# Shaping a minibinder for Pep a2

Target, Pep a2: MHQATPRYYHVTVRPAPERVGQVQRIMAAHLRYWGLERLTPSTTRGLGLLMELAVQGSPDARIEIEAWWNGQQLINAVSYETPVGAAAHELPLRCSQIAEMSDGWGSCTRRAQHLVWFALRSRIDDHEVLVAKRPAPTASEALGVPRAVLSRPGADGVPARAGAAS

Starting binder: MKIEINVKKIDKKALKLIKALIEILKEGDTPGKITSYYENKKIIIEQEDENGEKVIRITVEELD

Backbone model:
């Protein structure tokens, strides 16, 4: 089986407790379709950790889940309302678990949205160095550590030139 | 529950994915209309609740 071209999917859901399992099953179906079933346990675990917080948001909120396969790594991202209260206390612990299970991760906050991403490598191909060029790097991908490390205003609008010499 | 599939051309693997996604949506608590269509080189699958509010939207980009 040859390496497939890059693949991408995007899911938007409203917060509800049943969305956690539903999103996990939707992703598992996509991974089966892409021939990436070996990544399903880690992917669904990471999605579960994030979705359990995301579904606690306002009923009018939108949760966005993205997955991008670039031929070497599956990059997953969950964007949701910035957690408050108990959910905000749980977020650091869950991010630590994502860091332990993933081959790369990061988070950032834009406006009132919080985004966490994590990457999982496939062990099929020995060529594993990949810069995420598509879609254009977001602040989360460019940083790896999105907190105060960059400190630059407008990072959310940075085009594909992130990381290039200015 | 009403299910519509409005895609122009689709290979067999993508059709299997669409069918699997529809089954997953049918298992949920949202017994609204499920629509699938092709837009801007993307496969879109949407589900509304009985009031017409969009509660799930899945976008799959086909790269083959």

Every structure and binding outcome described here is computed rather than measured.

## The binder's fourth strand and first helix

Q: The starting design has no reliably predicted position on the target, so binder Ile56, on the fourth strand, has no assignable contacts. Will Ile56Met let the binder engage the target more strongly?

A: Yes, more strongly in the prediction, and this design becomes the baseline. Met56 rests against target Val11, Val13 and Ile26. Its longer, flexible side chain probably reaches this hydrophobic patch more easily.

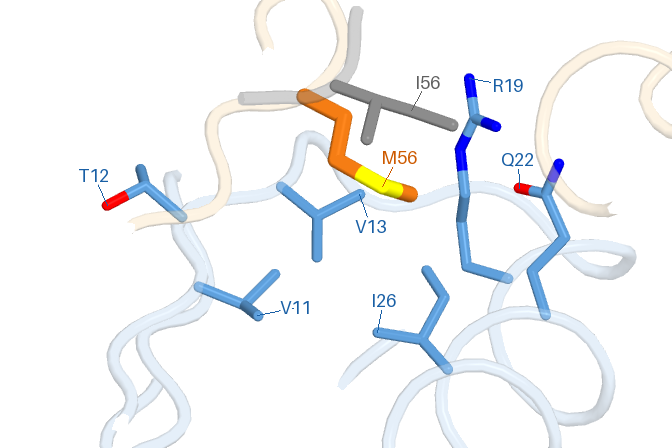
Ile56Met near target Val11, Val13 and Ile26, with the old side chain gray, the new one orange and target residues blue. Dashes in these pictures mark polar contacts in a single prediction; the text follows the consensus of the predictions, so the two can differ.

Q: Further along that strand, binder Ile58 lies against target Tyr9, Val11 and Ile26. Where does Ile58Trp belong: stronger binder, weaker binder, or no change?

A: A far weaker predicted binder, with no dependable placement. The indole ring is probably too bulky for this space.

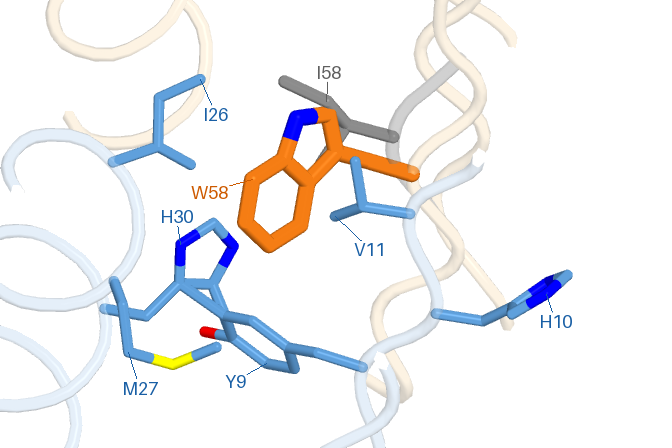
Ile58Trp beside target Tyr9, Val11 and Ile26.

Q: In the binder's helix, Leu17 meets target Ala29, His30 and Tyr33. Up, down, or flat: binding after Leu17Pro?

A: Predicted binding goes sharply down, and no clear complex emerges. Proline lacks the amide hydrogen a helix needs, so it likely distorts the helix while removing leucine's contact surface.

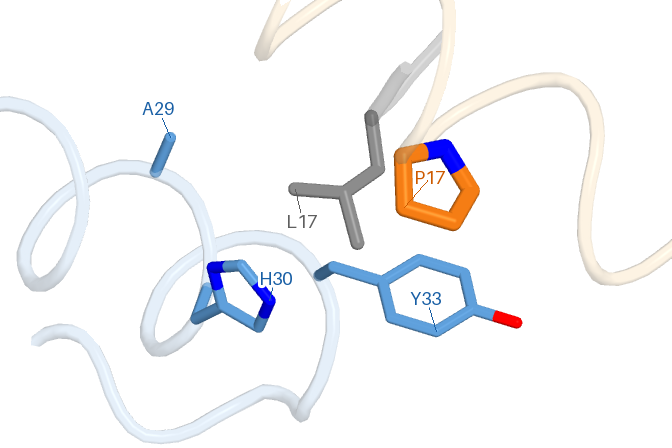
Leu17Pro with target Ala29, His30 and Tyr33.

Q: Binder Met56 touches target Val11, Val13 and Ile26. Will Met56Gln strengthen the interaction?

A: No, predicted binding is much weaker, and the binder's position becomes uncertain. Glutamine has similar reach, which suggests that its polar amide is a poor match for these hydrocarbon side chains.

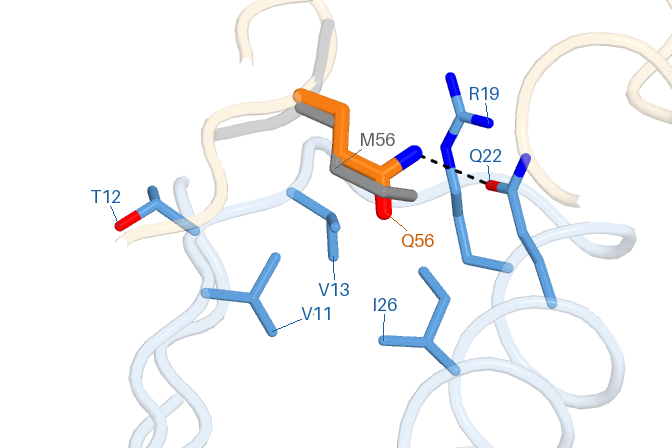
Met56Gln among target Val11, Val13 and Ile26.

Q: Binder Ile24 leans from the helix onto target Arg25 and Ile26. Is Ile24Gln a stronger binder, a weaker one, or unchanged?

A: Much weaker, by prediction, with no settled binding arrangement. Glutamine gives up both isoleucine's branched shape and its nonpolar character, and either could matter.

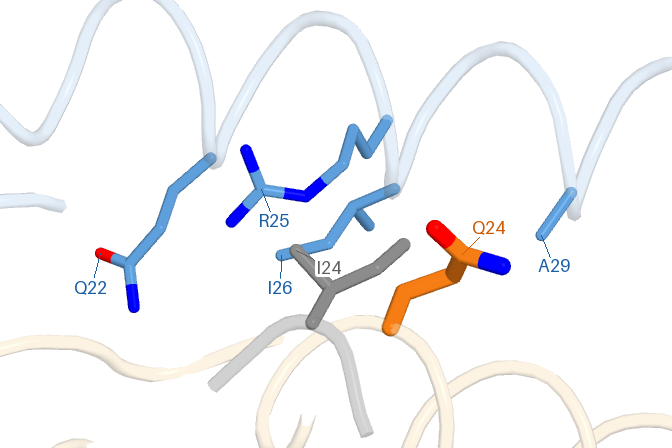
Ile24Gln facing target Gln22, Arg25, Ile26 and Ala29.

Q: At the end of the helix, binder Gly28 only grazes target Gln22. Does binding go up, go down, or stay flat after Gly28Gln?

A: Flat in the prediction, so the baseline keeps glycine. Gln28 reaches target Glu18, and binder Met56 picks up target Arg19, but these extra contacts apparently add little.

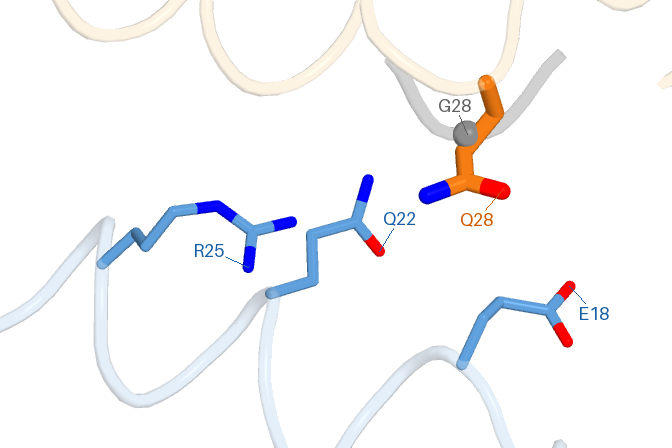
Gly28Gln near target Glu18, Gln22 and Arg25.

Q: Ile58Leu rearranges the binder side chain that meets target Tyr9, Val11 and Ile26. Will the binder hold on more tightly?

A: No, it is expected to hold far less tightly, and it cannot be placed reliably. Leucine matches isoleucine in size and greasiness, so shape is the likely issue. Isoleucine branches at the beta carbon, next to the backbone, which also suits strands.

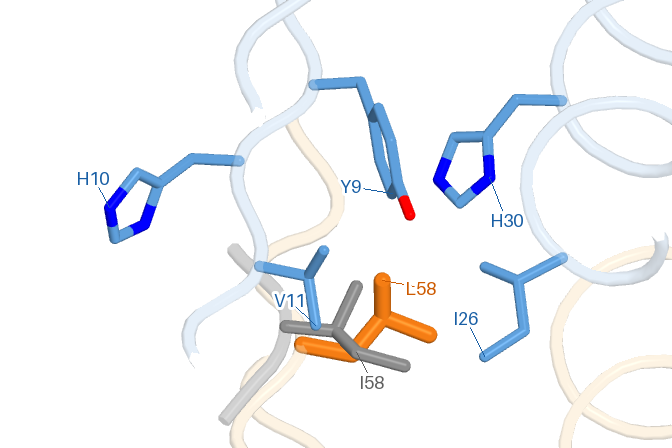
Ile58Leu alongside target Tyr9, Val11 and Ile26.

Q: Now take the same substitution at binder Ile24, against target Arg25 and Ile26. Which bin takes Ile24Leu: stronger, weaker, or no change?

A: Far weaker, as modelled, with no trustworthy complex. Leucine is hydrophobic and comfortable in helices, so this result and the glutamine one together suggest a need for isoleucine's particular shape.

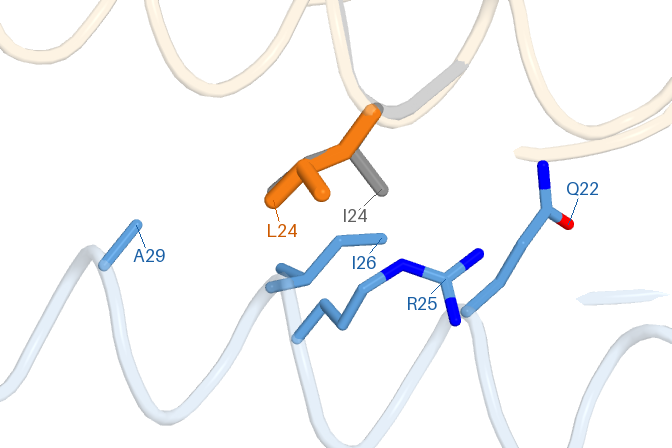
Ile24Leu, overlaid on the earlier design's pose, with target Arg25 and Ile26.

## The binder's sheet and adjoining loops

Q: Binder Thr59 and target His10 share a hydrogen bond between their backbones. Up, down, or flat after Thr59His?

A: Predicted binding is flat, and threonine stays. His59 makes the same bond, probably explaining the tolerance, since that bond uses no side-chain atoms.

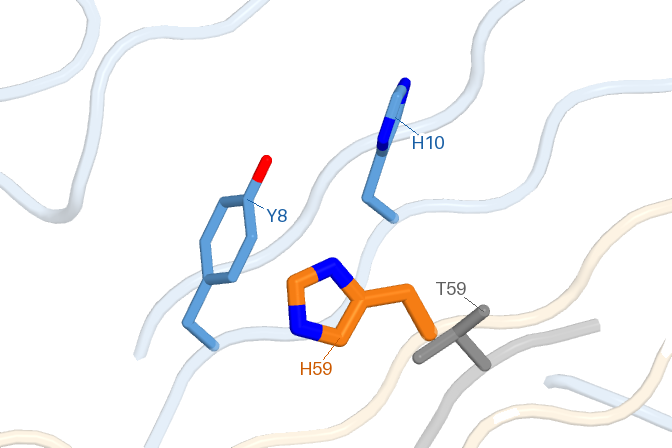
Thr59His next to target Tyr8 and His10.

Q: On the third strand, binder Ile43 just brushes target Tyr33. Will Ile43Val engage the target more strongly?

A: No, less strongly in the prediction, and the docking becomes uncertain. Such a faint contact hardly explains this; the lost carbon may help support the binder's own core.

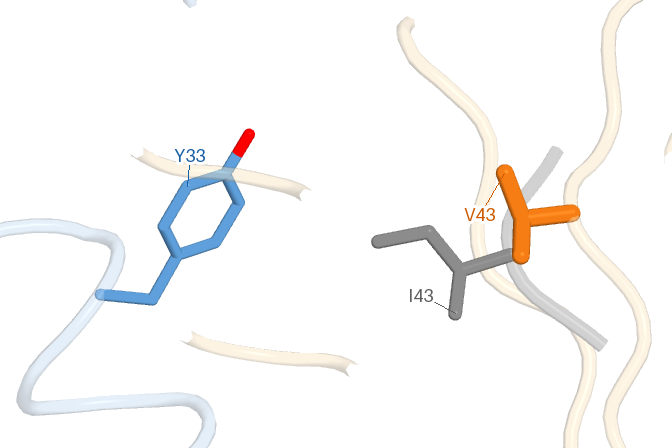
Ile43Val with target Tyr33.

Q: Return to binder Ile58 and its target partners Tyr9, Val11 and Ile26. Does Ile58Val make a stronger binder, a weaker one, or no difference?

A: A weaker predicted binder, again without a secure placement, though the loss is smaller than with leucine or tryptophan. Valine keeps the beta branch but probably underfills the space.

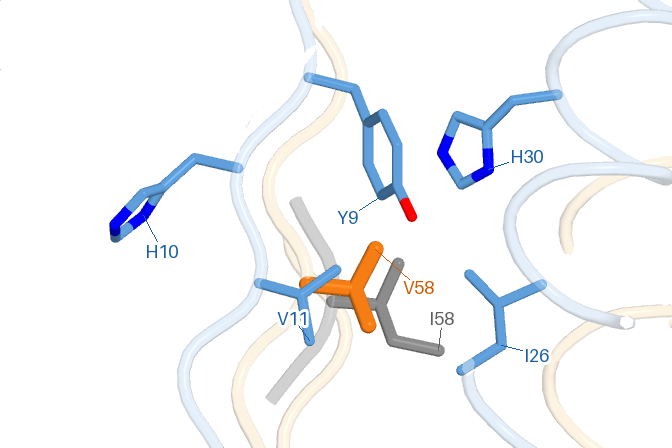
Ile58Val near target Tyr9, Val11 and Ile26.

Q: The backbone of binder Arg57 hydrogen-bonds to that of target Thr12. Does binding rise, fall, or hold level after Arg57Leu?

A: It is predicted to hold level, so arginine remains. Leu57 preserves the bond, and binder Met56 gains contact with target Arg19. As at position 59, the backbone seems to do the work.

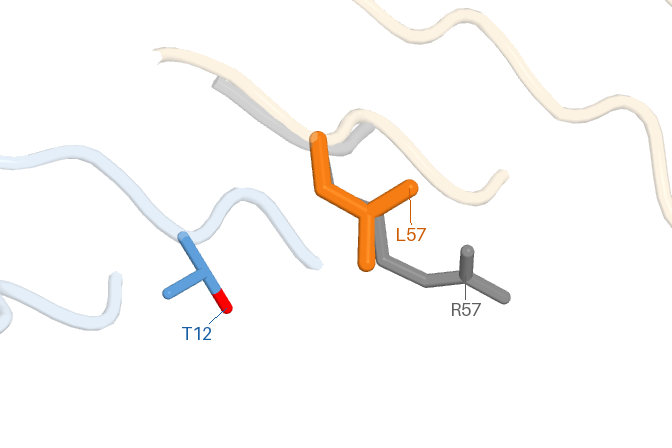
Arg57Leu beside target Thr12.

Q: In a loop, binder Glu61 rests on target Tyr8, hydrogen-bonds to it backbone to backbone, and forms a salt bridge with target Arg147. Will Glu61Ile bind more strongly?

A: No, about as strongly by prediction, and the baseline is unchanged. Ile61 has no lasting target contact, and binder Leu63 loses both its backbone bond to target Pro6 and its contact with Tyr8. These peripheral interactions appear dispensable.

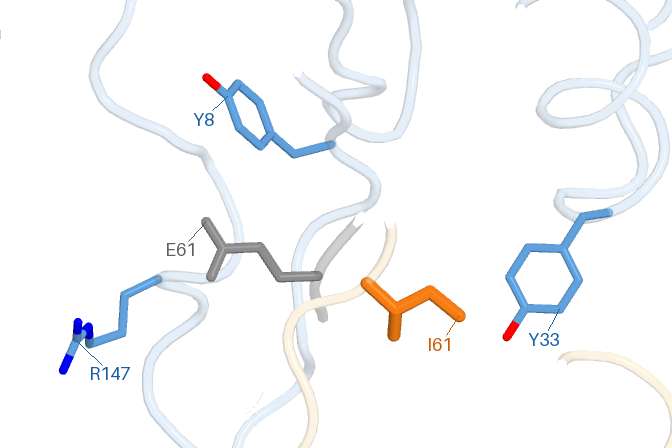
Glu61Ile with target Tyr8, Tyr33 and Arg147.

Q: In the loop before the fourth strand, binder Lys54 lightly touches target Arg14 and Arg62. How does Lys54Leu sort: stronger, weaker, or no change?

A: A stronger predicted binder, so Leu54 joins Met56 in the baseline. Its backbone hydrogen-bonds to both target arginines. Removing a positive charge plausibly eases repulsion and lets the loop settle against them.

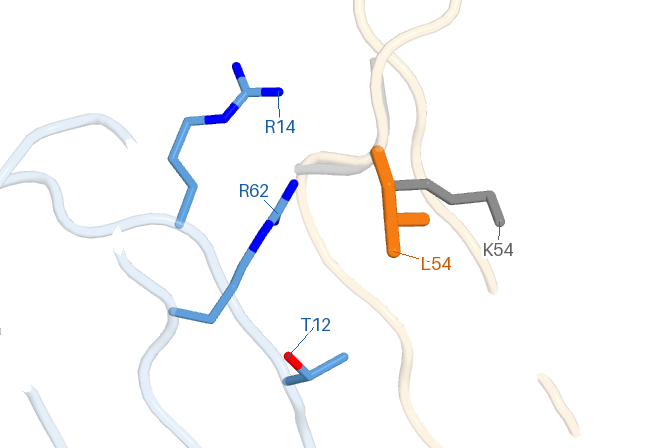
Lys54Leu near target Thr12, Arg14 and Arg62.

## Facing the target's helix

Q: Binder Val60, on the fourth strand, sits against target His30. Up, down, or flat: binding after Val60Glu?

A: Far down in the prediction, with no convincing bound arrangement. Glutamate probably brings a charge into a sheltered spot, where shedding its water is costly.

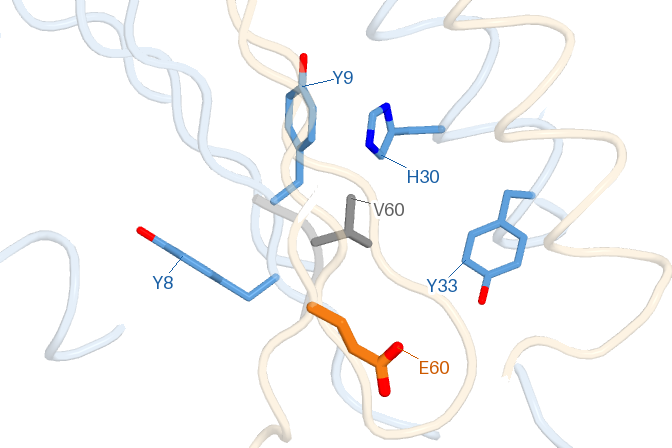
Val60Glu, superimposed on the earlier design's pose, with target Tyr9, His30 and Tyr33.

Q: Binder Met56 now contacts target Val11, Val13, Gln22 and Ile26. Will Met56Tyr let the binder engage more strongly?

A: Yes, far more strongly as modelled, and this becomes the baseline. Tyr56 keeps those partners, adds target Arg19 and hydrogen-bonds to Gln22. Its ring likely covers the hydrophobic patch, as glutamine could not, while its hydroxyl suits the polar rim.

Elsewhere, binder Thr30 gains a hydrogen bond to target Arg19, and the backbones of binder Glu53 and Glu61 bond to target Arg14 and Tyr33, respectively. Binder Ile58 loses its packing with target Tyr9, binder Val60 loosens from target His30, and binder Glu61 gives up its backbone bond to target Tyr8.

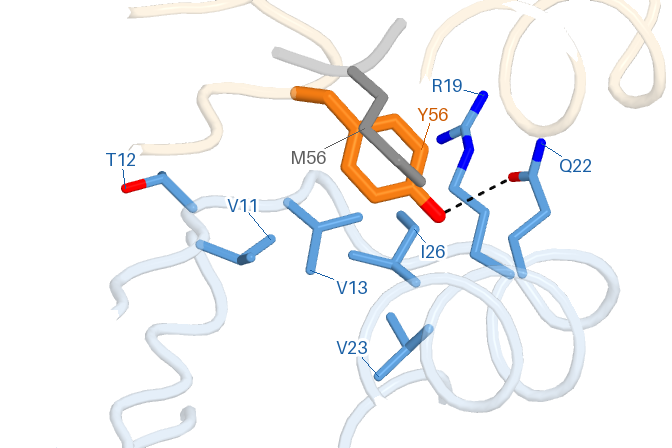
Met56Tyr among target Val11, Val13, Arg19, Gln22 and Ile26.

Q: In this baseline, binder Val60 only skims target His30 and Tyr33. Which bin takes Val60Glu here: stronger, weaker, or no change?

A: Again much weaker in the prediction, with no reliable placement. Lost contact alone seems insufficient to explain it. The charge may still be buried, or valine may stabilize the binder's own strand and core.

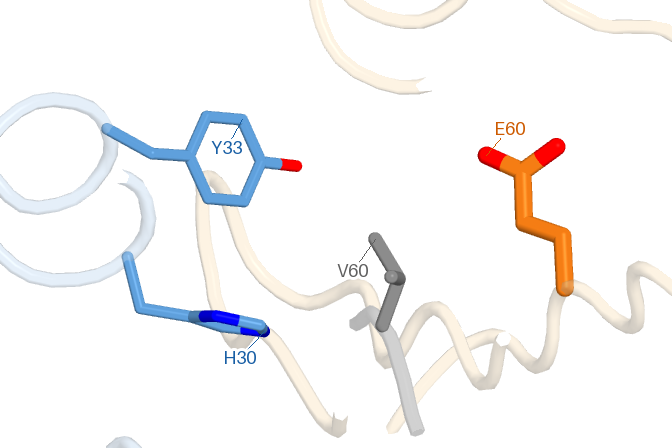
Val60Glu, laid over the earlier design's pose, beside target His30 and Tyr33.

Q: Binder Asp29, in the loop after the helix, makes no consistent target contact. Is binding up, down, or flat after Asp29Phe?

A: Predicted binding is far down, so aspartate stays. Phe29 also makes no lasting contact, yet the binder shifts. Its Val60 and Glu61 regain target His30 and Tyr8, respectively, and its Glu62 forms a salt bridge with target Arg7. Backbone hydrogen bonds disappear from binder Ile24 to target Gln22, and from binder Glu61 and Leu63 to target Tyr33. The effect looks indirect, perhaps arising from a changed loop shape.

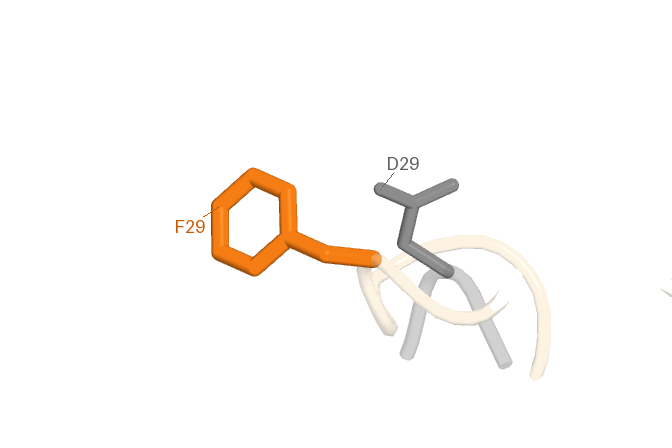
Asp29Phe, with no target residue near enough to draw.

## The whole interface

The best design carries Lys54Leu/Ile56Tyr and is predicted to bind far more strongly than the start, with a confidently modelled interface.

Its sequence: MKIEINVKKIDKKALKLIKALIEILKEGDTPGKITSYYENKKIIIEQEDENGELVYRITVEELD

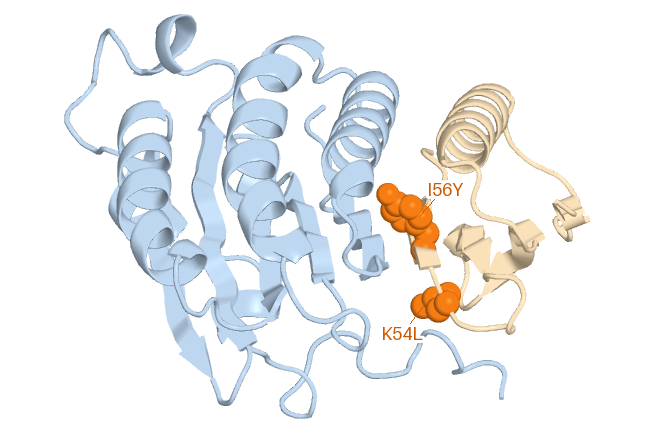
The final complex, with the target pale blue, the binder pale orange and the Lys54Leu/Ile56Tyr side chains as orange spheres.

The predictions favor a binder strand that pairs with the target's strand, with the backbones of binder positions 55, 57 and 59 bonding to target Arg14, Thr12 and His10. Positions 57 and 59 tolerate the substitutions tried, while their neighbors are selective. Binder position 56 does best with tyrosine, which offers a broad nonpolar surface to target Val11, Val13 and Ile26 and a hydrogen bond to Gln22. Binder position 58 prefers isoleucine to larger, smaller or differently branched alternatives. Near target Arg14 and Arg62, uncharged leucine is favored over lysine at binder position 54.

On the binder's helix, the predictions favor keeping Leu17 and Ile24, which with Leu21 lay hydrophobic side chains along the target's helix. They argue against proline at binder position 17, glutamine at 24 or 56, leucine at 24 and glutamate at 60. They also favor leaving binder Asp29 and Ile43 alone, since even residues with little or no target contact can matter to predicted binding.